Biochemist: This site on a Chromobacterium DUF4440 domain-containing protein mixes acidic and basic side chains with hydrophobic patches and exposed backbone. How does an antibody Fv complement all of that while paying the cost of stripping water from polar groups?

The target is: MEDTDRLYRHLIDKEAALLTKAIRRDVAMLDRMIADDFLEFGASGTAFGKREVLQQLPAAEDGPAIHAQDFQARRLGEDVVQITFKSVRAPASSAPRYTLRSSIWRRRDNAWQMVFHQGTVTEPFAVV

The starting Fv is: VH: EVQLVESGGGLVQPGGSLKLSCAASGFTFSSYAMNWVRQAPGKGLEWVARIFTYVADFDTYYADSVKDRFTISRDDSKNTAYLQMNNLKTEDTAVYYCARDPSESRPGIAYWGQGTLVTVSS VL: QTVVTQEPSLTVSPGGTVTLTCGSSTGAVTDDNHPNWVQQKPGQAPRGLIGSTSNRVSGTPARFSGSLLGGKAALTLSGVQPEDEAEYYCLLNYGGVWVFGGGTKLTVL

Here is the predicted structure of the unmutated complex.
């Protein structure tokens, strides 16, 4: 396997872990995985940074389970990887929300952190 | 001081609709998840709906008893939460409270308004 | 159907200690259920006392403490005062859905 393929699997695993309840309630782990200059454009049309994520995301642990699929990764530079995927809220809500997602991961000091995330609401897709 | 003031209750016939409002003050409204809880006359408390903040893309949850009939929403620019109630039934008769989480990071139902009465009757 | 179970009523003398419990039909109650406790006096809106198992809501008297005990959430009142006579509800979270218990009527005699 190529070192690039191993890196992509590693970063996709980190991306998927951020969707889990265990990681979302672990403020120390969130702090390590998210860059200090992190920016998100939320699917609801809001913009926020790392402070809001660390402060509020532990309470959102009670939110719907997030299913993610169709992960793809591509290297934009030696220290920069883009990950794209599709997500849907678990069917506990009366209206599932389908979202296209893009993240930028950056290596600094031998650590990869998410520096950017964007969600875009889309039409329903087949859930696998 | 955290304040939550519900309004919009009243008398409505079965099959009708009503929209409740919850005006919030004394805290950063946009940073907290919000809930609706109801209490039928002489009965206990029943959770109705919950809406998260923009950090969780305003995710919503509903009790099975109101799913597909009620819609929770919020307008952070107005510091207001809403409950749109459609196809009302007599069993929806209750005092409706809005409520806030205990903190930004801890889920729960800790700070309550005074309630607004909804009566569904022929 | 998920059921949250509380004692229907309990009686305690002023200055005494009483423990209210909150059980789940799905199994043992854990921190992942985010147990909360709410007080309601006759003719009044409810008031939050305890969030996330043991965390006192601002303004909750120190005589109220929350814990996990024997696979249930527990609310312990030590040094009960006459004004603690009220109905006490617990609520548990199940994957984003909240379920209230039936409430415990606490009588202080």
């Amino acid at each position: 396997m190529e070192d690039t393929d191993r890196l992509y699997r590693h970063l996709i695993d980190k991306e998927a872990a951020l969707l889990t309840k265990a990681i979302r309630r672990d403020v120390a782990m969130l702090d390590r995985m998210i860059a200090d200059d992190f920016l998100e454009f939320g699917a609801s049309g809001t913009a926020f940074g790392k402070r809001e994520v660390l402060q509020q995301l532990p309470a959102a642990e009670d939110g719907p389970a997030i299913h993610a699929q169709d992960f793809q990764a591509r290297r934009l530079g030696e220290d920069v990887v883009q990950i794209t995927f599709k997500s849907v809220r678990a069917p506990a809500s009366s209206a599932p929300r389908y979202t296209l997602r893009s993240s930028i991961w950056r290596r600094r000091d031998n650590a990869w952190q998410m520096v950017f995330h964007q969600g875009t609401v889309t039409e329903p897709f087949a859930v696998v | 001081e955290v304040q939550l003031v519900e309004s919009g209750g009243g008398l409505v016939q079965p099959g009708g609709s009503l929209k409740l409002s919850c005006a919030a003050s004394g805290f950063t409204f946009s940073s907290y998840a919000m809930n609706w809880v109801r209490q039928a006359p002489g009965k206990g408390l029943e959770w109705v709906a919950r809406i998260f903040t923009y950090v969780a893309d305003f995710d919503t949850y509903y009790a099975d008893s109101v799913k597909d009939r009620f819609t929770i929403s919020r307008d952070d620019s107005k510091n207001t939460a809403y409950l749109q109630m459609n196809n009302l039934k007599t069993e929806d008769t209750a005092v409706y409270y809005c409520a806030r989480d205990p903190s930004e990071s801890r889920p729960g139902i800790a700070y309550w308004g005074q309630g607004t009465l909804v009566t569904v009757s022929s | 159907q998920t059921v949250v179970t509380q004692e229907p009523s309990l009686t305690v003398s002023p200055g005494g200690t009483v423990t209210l419990t909150c059980g789940s039909s799905t199994g043992a109650v854990t921190d992942d259920n985010h147990p909360n406790w709410v007080q309601q006096k006759p003719g009044q809106a409810p008031r939050g006392l305890i969030g996330s198992t043991s965390n006192r809501v601002s303004g909750t008297p120190a005589r109220f403490s929350g814990s996990l005990l024997g696979g249930k959430a527990a609310l312990t009142l030590s040094g009960v005062q006459p004004e603690d006579e009220a109905e006490y509800y617990c609520l548990l979270n199940y994957g984003g859905v909240w379920v209230f218990g039936g409430g415990t009527k606490l009588t202080v005699l």

Structural biologist: Every structure and binding effect here is computed, and none is measured. H: and L: mark the antibody's heavy and light chains, each numbered sequentially, while target residues have no prefix.

Biochemist: The first step is H:E104F, in CDR-H3, where the glutamate rests against Q55 on a target helix. What happens?

Structural biologist: The variant is a poorer predicted binder. It has no reliable pose, so I can only suggest that a bulky hydrophobic ring suits the spot beside that polar glutamine badly. The starting design remains the current lead.

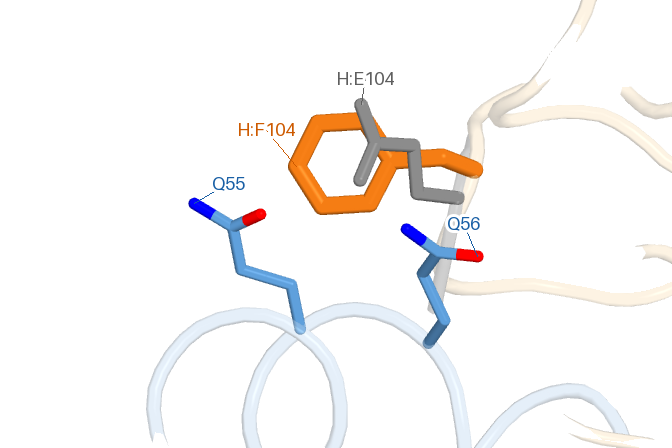
H:E104F is shown near Q55 and Q56, with the old side chain gray, the new one orange and target residues blue. In every panel, a dashed line is a polar contact in that particular model; the text counts only contacts that most of the models share.

Biochemist: What about H:D57H, in CDR-H2? The aspartate forms salt bridges with R89 and R101 and hydrogen bonds with R97 and the A43 backbone, though it lies near the like charge of E40.

Structural biologist: That gives a far poorer predicted binder, with no dependable placement. Losing a negative charge among arginines probably outweighs any relief from E40.

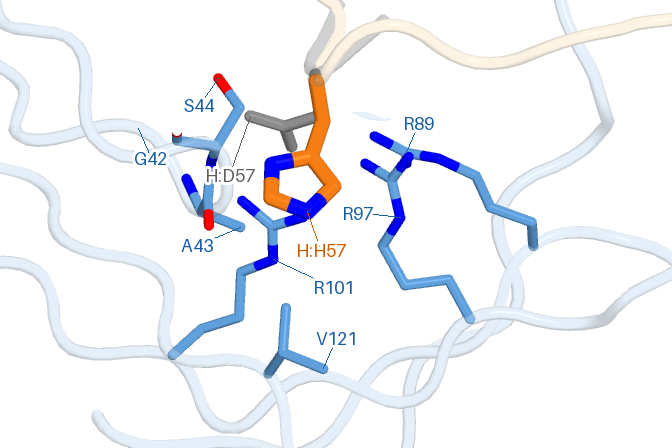
H:D57H is overlaid on the earlier pose, near A43, R89, R97 and R101.

Biochemist: Next is H:F52Y/H:E104D. The CDR-H2 phenylalanine lies against A60 and G63, and the glutamate against Q55.

Structural biologist: Conservative as both changes look, the result is a far poorer predicted binder whose pose is uncertain. The added hydroxyl might crowd the target, or the shorter acid might lose Q55, but I cannot separate their effects.

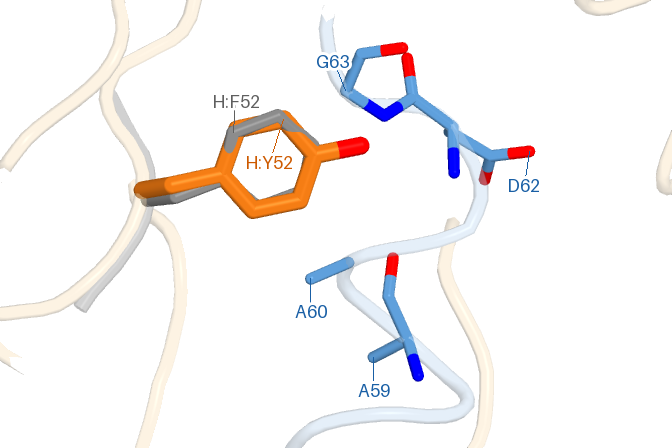
H:F52Y is overlaid on the earlier pose, near A59, A60, D62 and G63.

Biochemist: And H:E104P, replacing that same glutamate beside Q55?

Structural biologist: This is a better predicted binder and becomes the current lead. Proline keeps the Q55 contact, and H:T53 now also presses against Q56. Because proline restricts the backbone, it may hold CDR-H3 in a useful shape, which phenylalanine would not do.

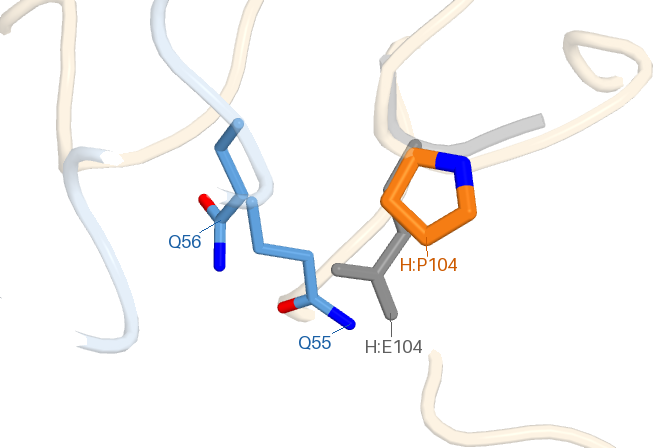
H:E104P is shown with Q55 and Q56.

Biochemist: With that proline in place, what does H:T53G do? This CDR-H2 threonine both touches Q56 and hydrogen-bonds to it.

Structural biologist: It makes a poorer predicted binder, so threonine stays. Glycine has no lasting contact with the target. H:F52 picks up E61, and L:D32 gains a salt bridge to K21, but these apparently fail to offset the lost hold on Q56 and a potentially looser loop.

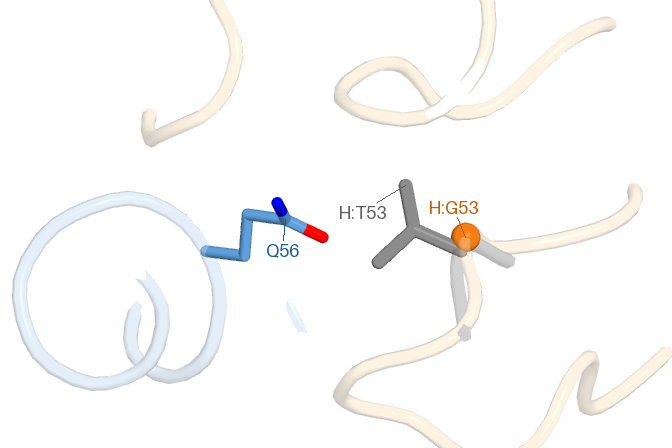
H:T53G is shown beside Q56.

Biochemist: Back in CDR-H3, H:P107L replaces a proline that sits against A59. How does it fare?

Structural biologist: The design is a far poorer predicted binder and cannot be placed with confidence. Leucine may be too large for this close approach, or the loop may need proline's constraint.

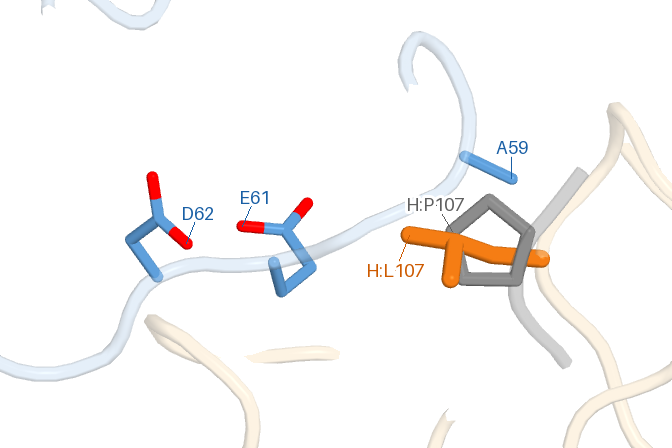
H:P107L is shown with A59, E61 and D62.

Biochemist: Then comes H:D57T. In the current lead, the aspartate touches A43, hydrogen-bonds to its backbone and to R97, and pairs with R101.

Structural biologist: A far poorer predicted binder results, without a trustworthy pose. Threonine is small and polar, so its failure alongside histidine suggests that this position needs the carboxylate itself.

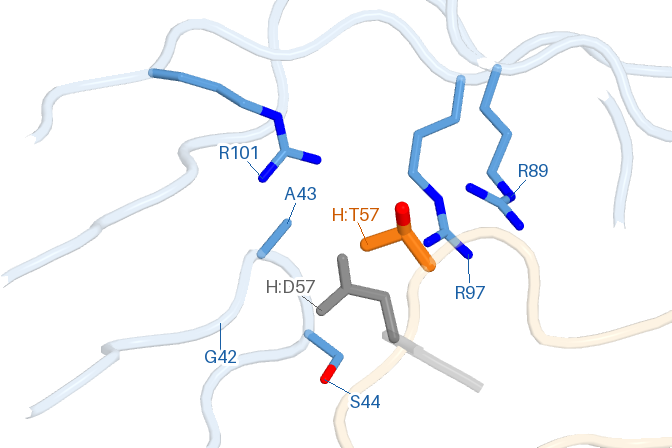
H:D57T is overlaid on the earlier pose, near A43, R89, R97 and R101.

Biochemist: What of L:H34M, in CDR-L1? The histidine only grazes E61 in the current lead.

Structural biologist: That variant is a poorer predicted binder and is set aside. Methionine leans on D62, and H:S105 gains a backbone hydrogen bond with A59. Even so, histidine can donate a hydrogen bond, which probably suits this acidic stretch better than a thioether does.

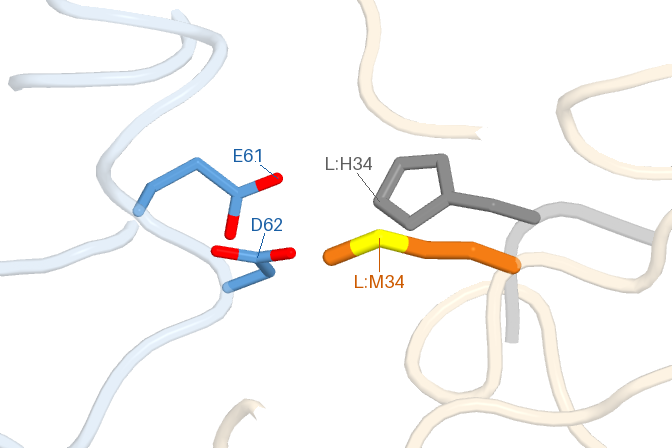
L:H34M is shown beside E61 and D62.

Biochemist: H:F52D/L:G95D adds two acids. The phenylalanine currently rests on A59 and A60, while the CDR-L3 glycine just brushes D62 and G63. What follows?

Structural biologist: Together they make a better predicted binder, and both enter the current lead. H:D52 is modelled with a hydrogen bond to the E61 backbone, while L:D95 forms a salt bridge with K21 and touches G63. In the framework, H:T60 gains hydrogen bonds to S94, and H:Y62 gains one to S93. The added polar pairing plausibly repays the loss of the ring, though neither change can take the credit alone.

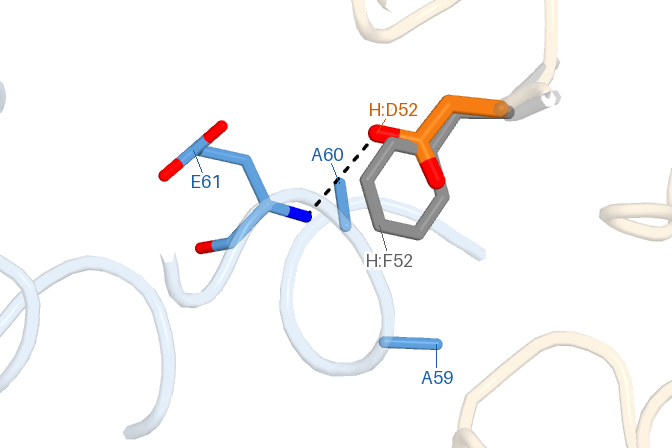
H:F52D is shown with A59, A60 and E61.

Biochemist: The next step is H:V55L/H:P104I. The CDR-H2 valine nestles among F48, E52, Q56 and L57, and the proline meets Q55.

Structural biologist: This pair yields a far poorer predicted binder, with no settled pose. Leucine could overfill the valine's niche, and isoleucine removes proline's constraint. Either or both may be responsible.

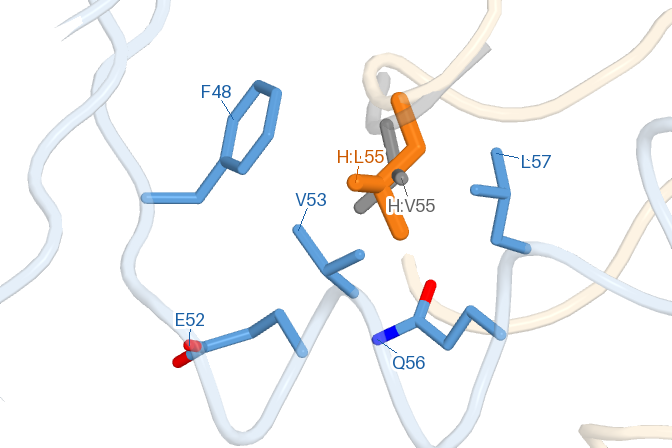
H:V55L is shown among F48, E52, V53, Q56 and L57.

Biochemist: How about L:G96L? That CDR-L3 glycine makes a backbone-to-backbone hydrogen bond with D62.

Structural biologist: It is a poorer predicted binder, so glycine is kept. Leucine reaches G63, P64 and A92, but the D62 bond disappears, as do the bonds from H:T60 to S94. Making room for a side chain seems to pull those polar partners out of alignment.

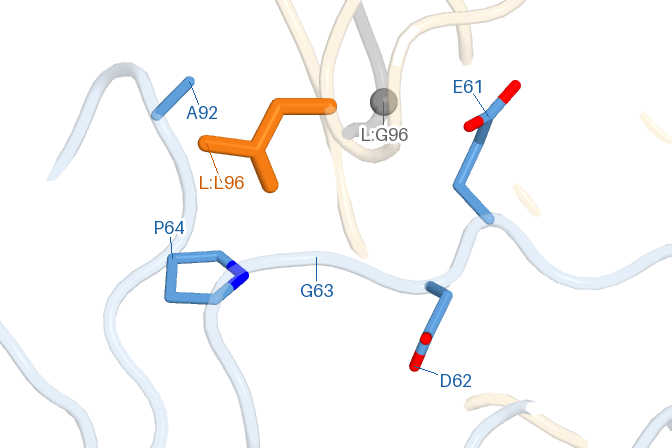
L:G96L is shown with D62, G63, P64 and A92.

Biochemist: And H:S105L, in CDR-H3? The serine's backbone hydrogen-bonds to the backbones of Q55 and A59.

Structural biologist: Leucine here makes a poorer predicted binder. It lies against Q55 and P58, but those backbone bonds are gone. H:P104 also loses Q55, H:Y62 stops pressing on S93, and H:T60 loses a bond to S94. I suspect the extra bulk displaces the loop.

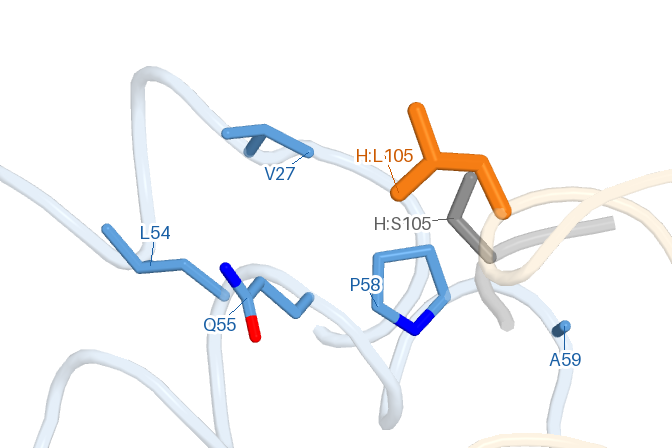
H:S105L is shown near Q55, P58 and A59.

Biochemist: H:D101N turns a CDR-H3 acid into an amide. The aspartate hardly reaches A59. Does it matter?

Structural biologist: It does: the variant is a better predicted binder and takes over as the current lead. Asparagine still only skims A59, so direct contact doesn't explain the gain. Elsewhere, H:Y61 shifts from E61 to G63 and P64, H:P107 meets D62, and H:D52 loses its bond to E61. Removing a negative charge may ease the approach to the acidic E61 and D62.

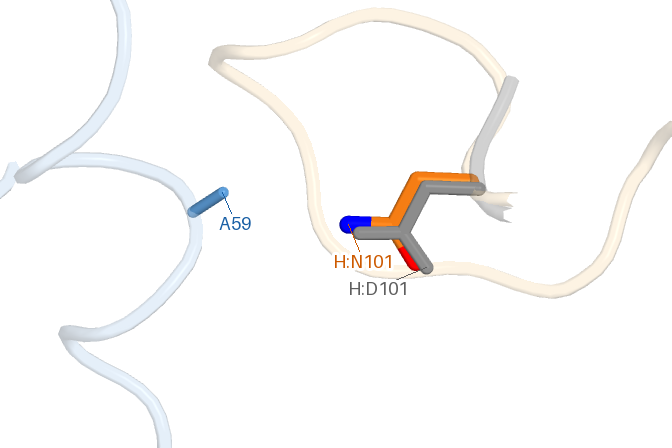
H:D101N is shown beside A59.

Biochemist: From there, what does H:P104Y/H:S105L do? The proline touches Q55, and the serine touches P58 while making its backbone bonds to Q55 and A59.

Structural biologist: The outcome is a far poorer predicted binder, and neither change is kept. Tyrosine retains Q55 and makes a backbone bond with A59, while leucine keeps only the P58 contact. H:Y54 gains Q56, but H:Y61 loses P64. Giving up proline's constraint probably compounds the damage seen with leucine alone, although the current lead has changed since that step.

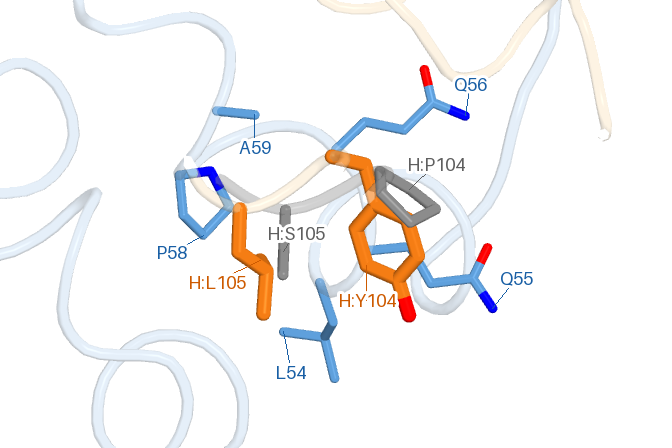
H:P104Y/H:S105L is shown near Q55, Q56, P58 and A59.

Biochemist: What about H:D57W/H:F58Y, in CDR-H2? The aspartate now pairs with R97, touches A43 and bonds to its backbone, and the phenylalanine rests on S44.

Structural biologist: That design is a far poorer predicted binder. Tryptophan contacts A43, I66 and R101, and its backbone bonds to R97. Tyrosine stays on S44, to which H:Y54 gains a backbone bond. However, the salt bridge and the A43 hydrogen bond are lost. That fits the apparent need for an acid at H:57, though the tyrosine's share is unknown.

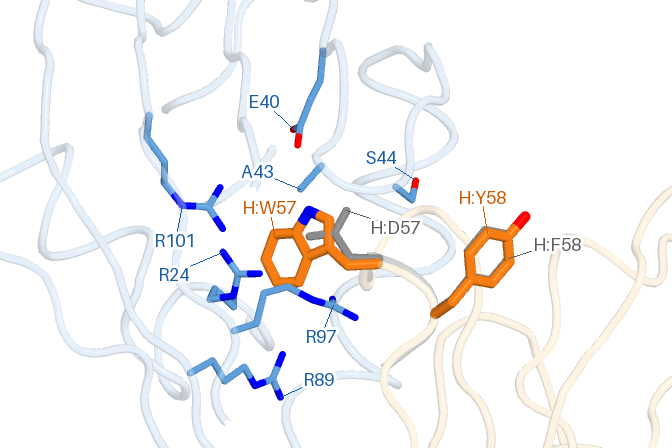
H:D57W/H:F58Y is shown near A43, S44, R89, R97 and R101.

Biochemist: Which design comes out best overall?

Structural biologist: The one carrying H:F52D/H:D101N/H:E104P/L:G95D. It is a far better predicted binder than the start, and its interface is modelled with confidence.

Its sequence is: VH: EVQLVESGGGLVQPGGSLKLSCAASGFTFSSYAMNWVRQAPGKGLEWVARIDTYVADFDTYYADSVKDRFTISRDDSKNTAYLQMNNLKTEDTAVYYCARNPSPSRPGIAYWGQGTLVTVSS VL: QTVVTQEPSLTVSPGGTVTLTCGSSTGAVTDDNHPNWVQQKPGQAPRGLIGSTSNRVSGTPARFSGSLLGGKAALTLSGVQPEDEAEYYCLLNYDGVWVFGGGTKLTVL

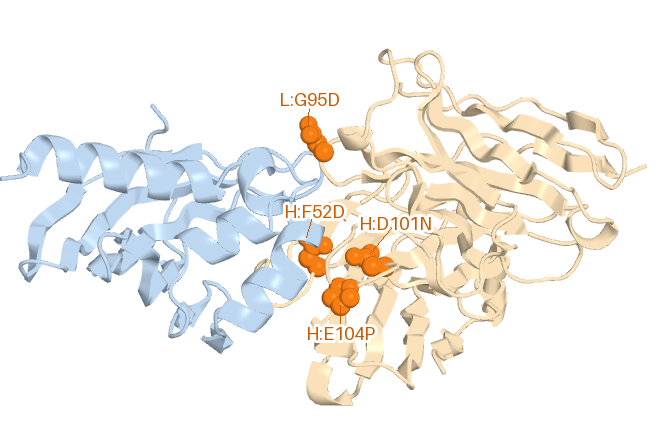
The final complex is shown with the target pale blue, the binder pale orange and the side chains that differ from the start as orange spheres.

Biochemist: So what does this target want from a binder?

Structural biologist: The predictions favor acids facing its basic residues: H:D57 and H:D59 at the arginines around R89 and R97, L:D32 at R25, and L:D95 at K21, that last acid being supported only together with H:D52. Around the acidic E61 and D62, they favor hydrogen-bond donors such as L:H34, L:N93 and H:R50, and they prefer a neutral amide to an acid at H:101.

They also favor a close fit along the helix and the neighboring strand: H:Y54 and compact H:V55 on F48, polar H:T53 at Q56, and prolines at H:104 and H:107. Small residues at H:105 and L:96 appear to let backbone meet backbone. Avoid removing the acid at H:57, stripping the side chain from H:53, or putting bulky hydrophobic residues at these CDR-H3 and CDR-L3 contacts. In these predictions, extra nonpolar contact does not repay lost hydrogen bonds and salt bridges.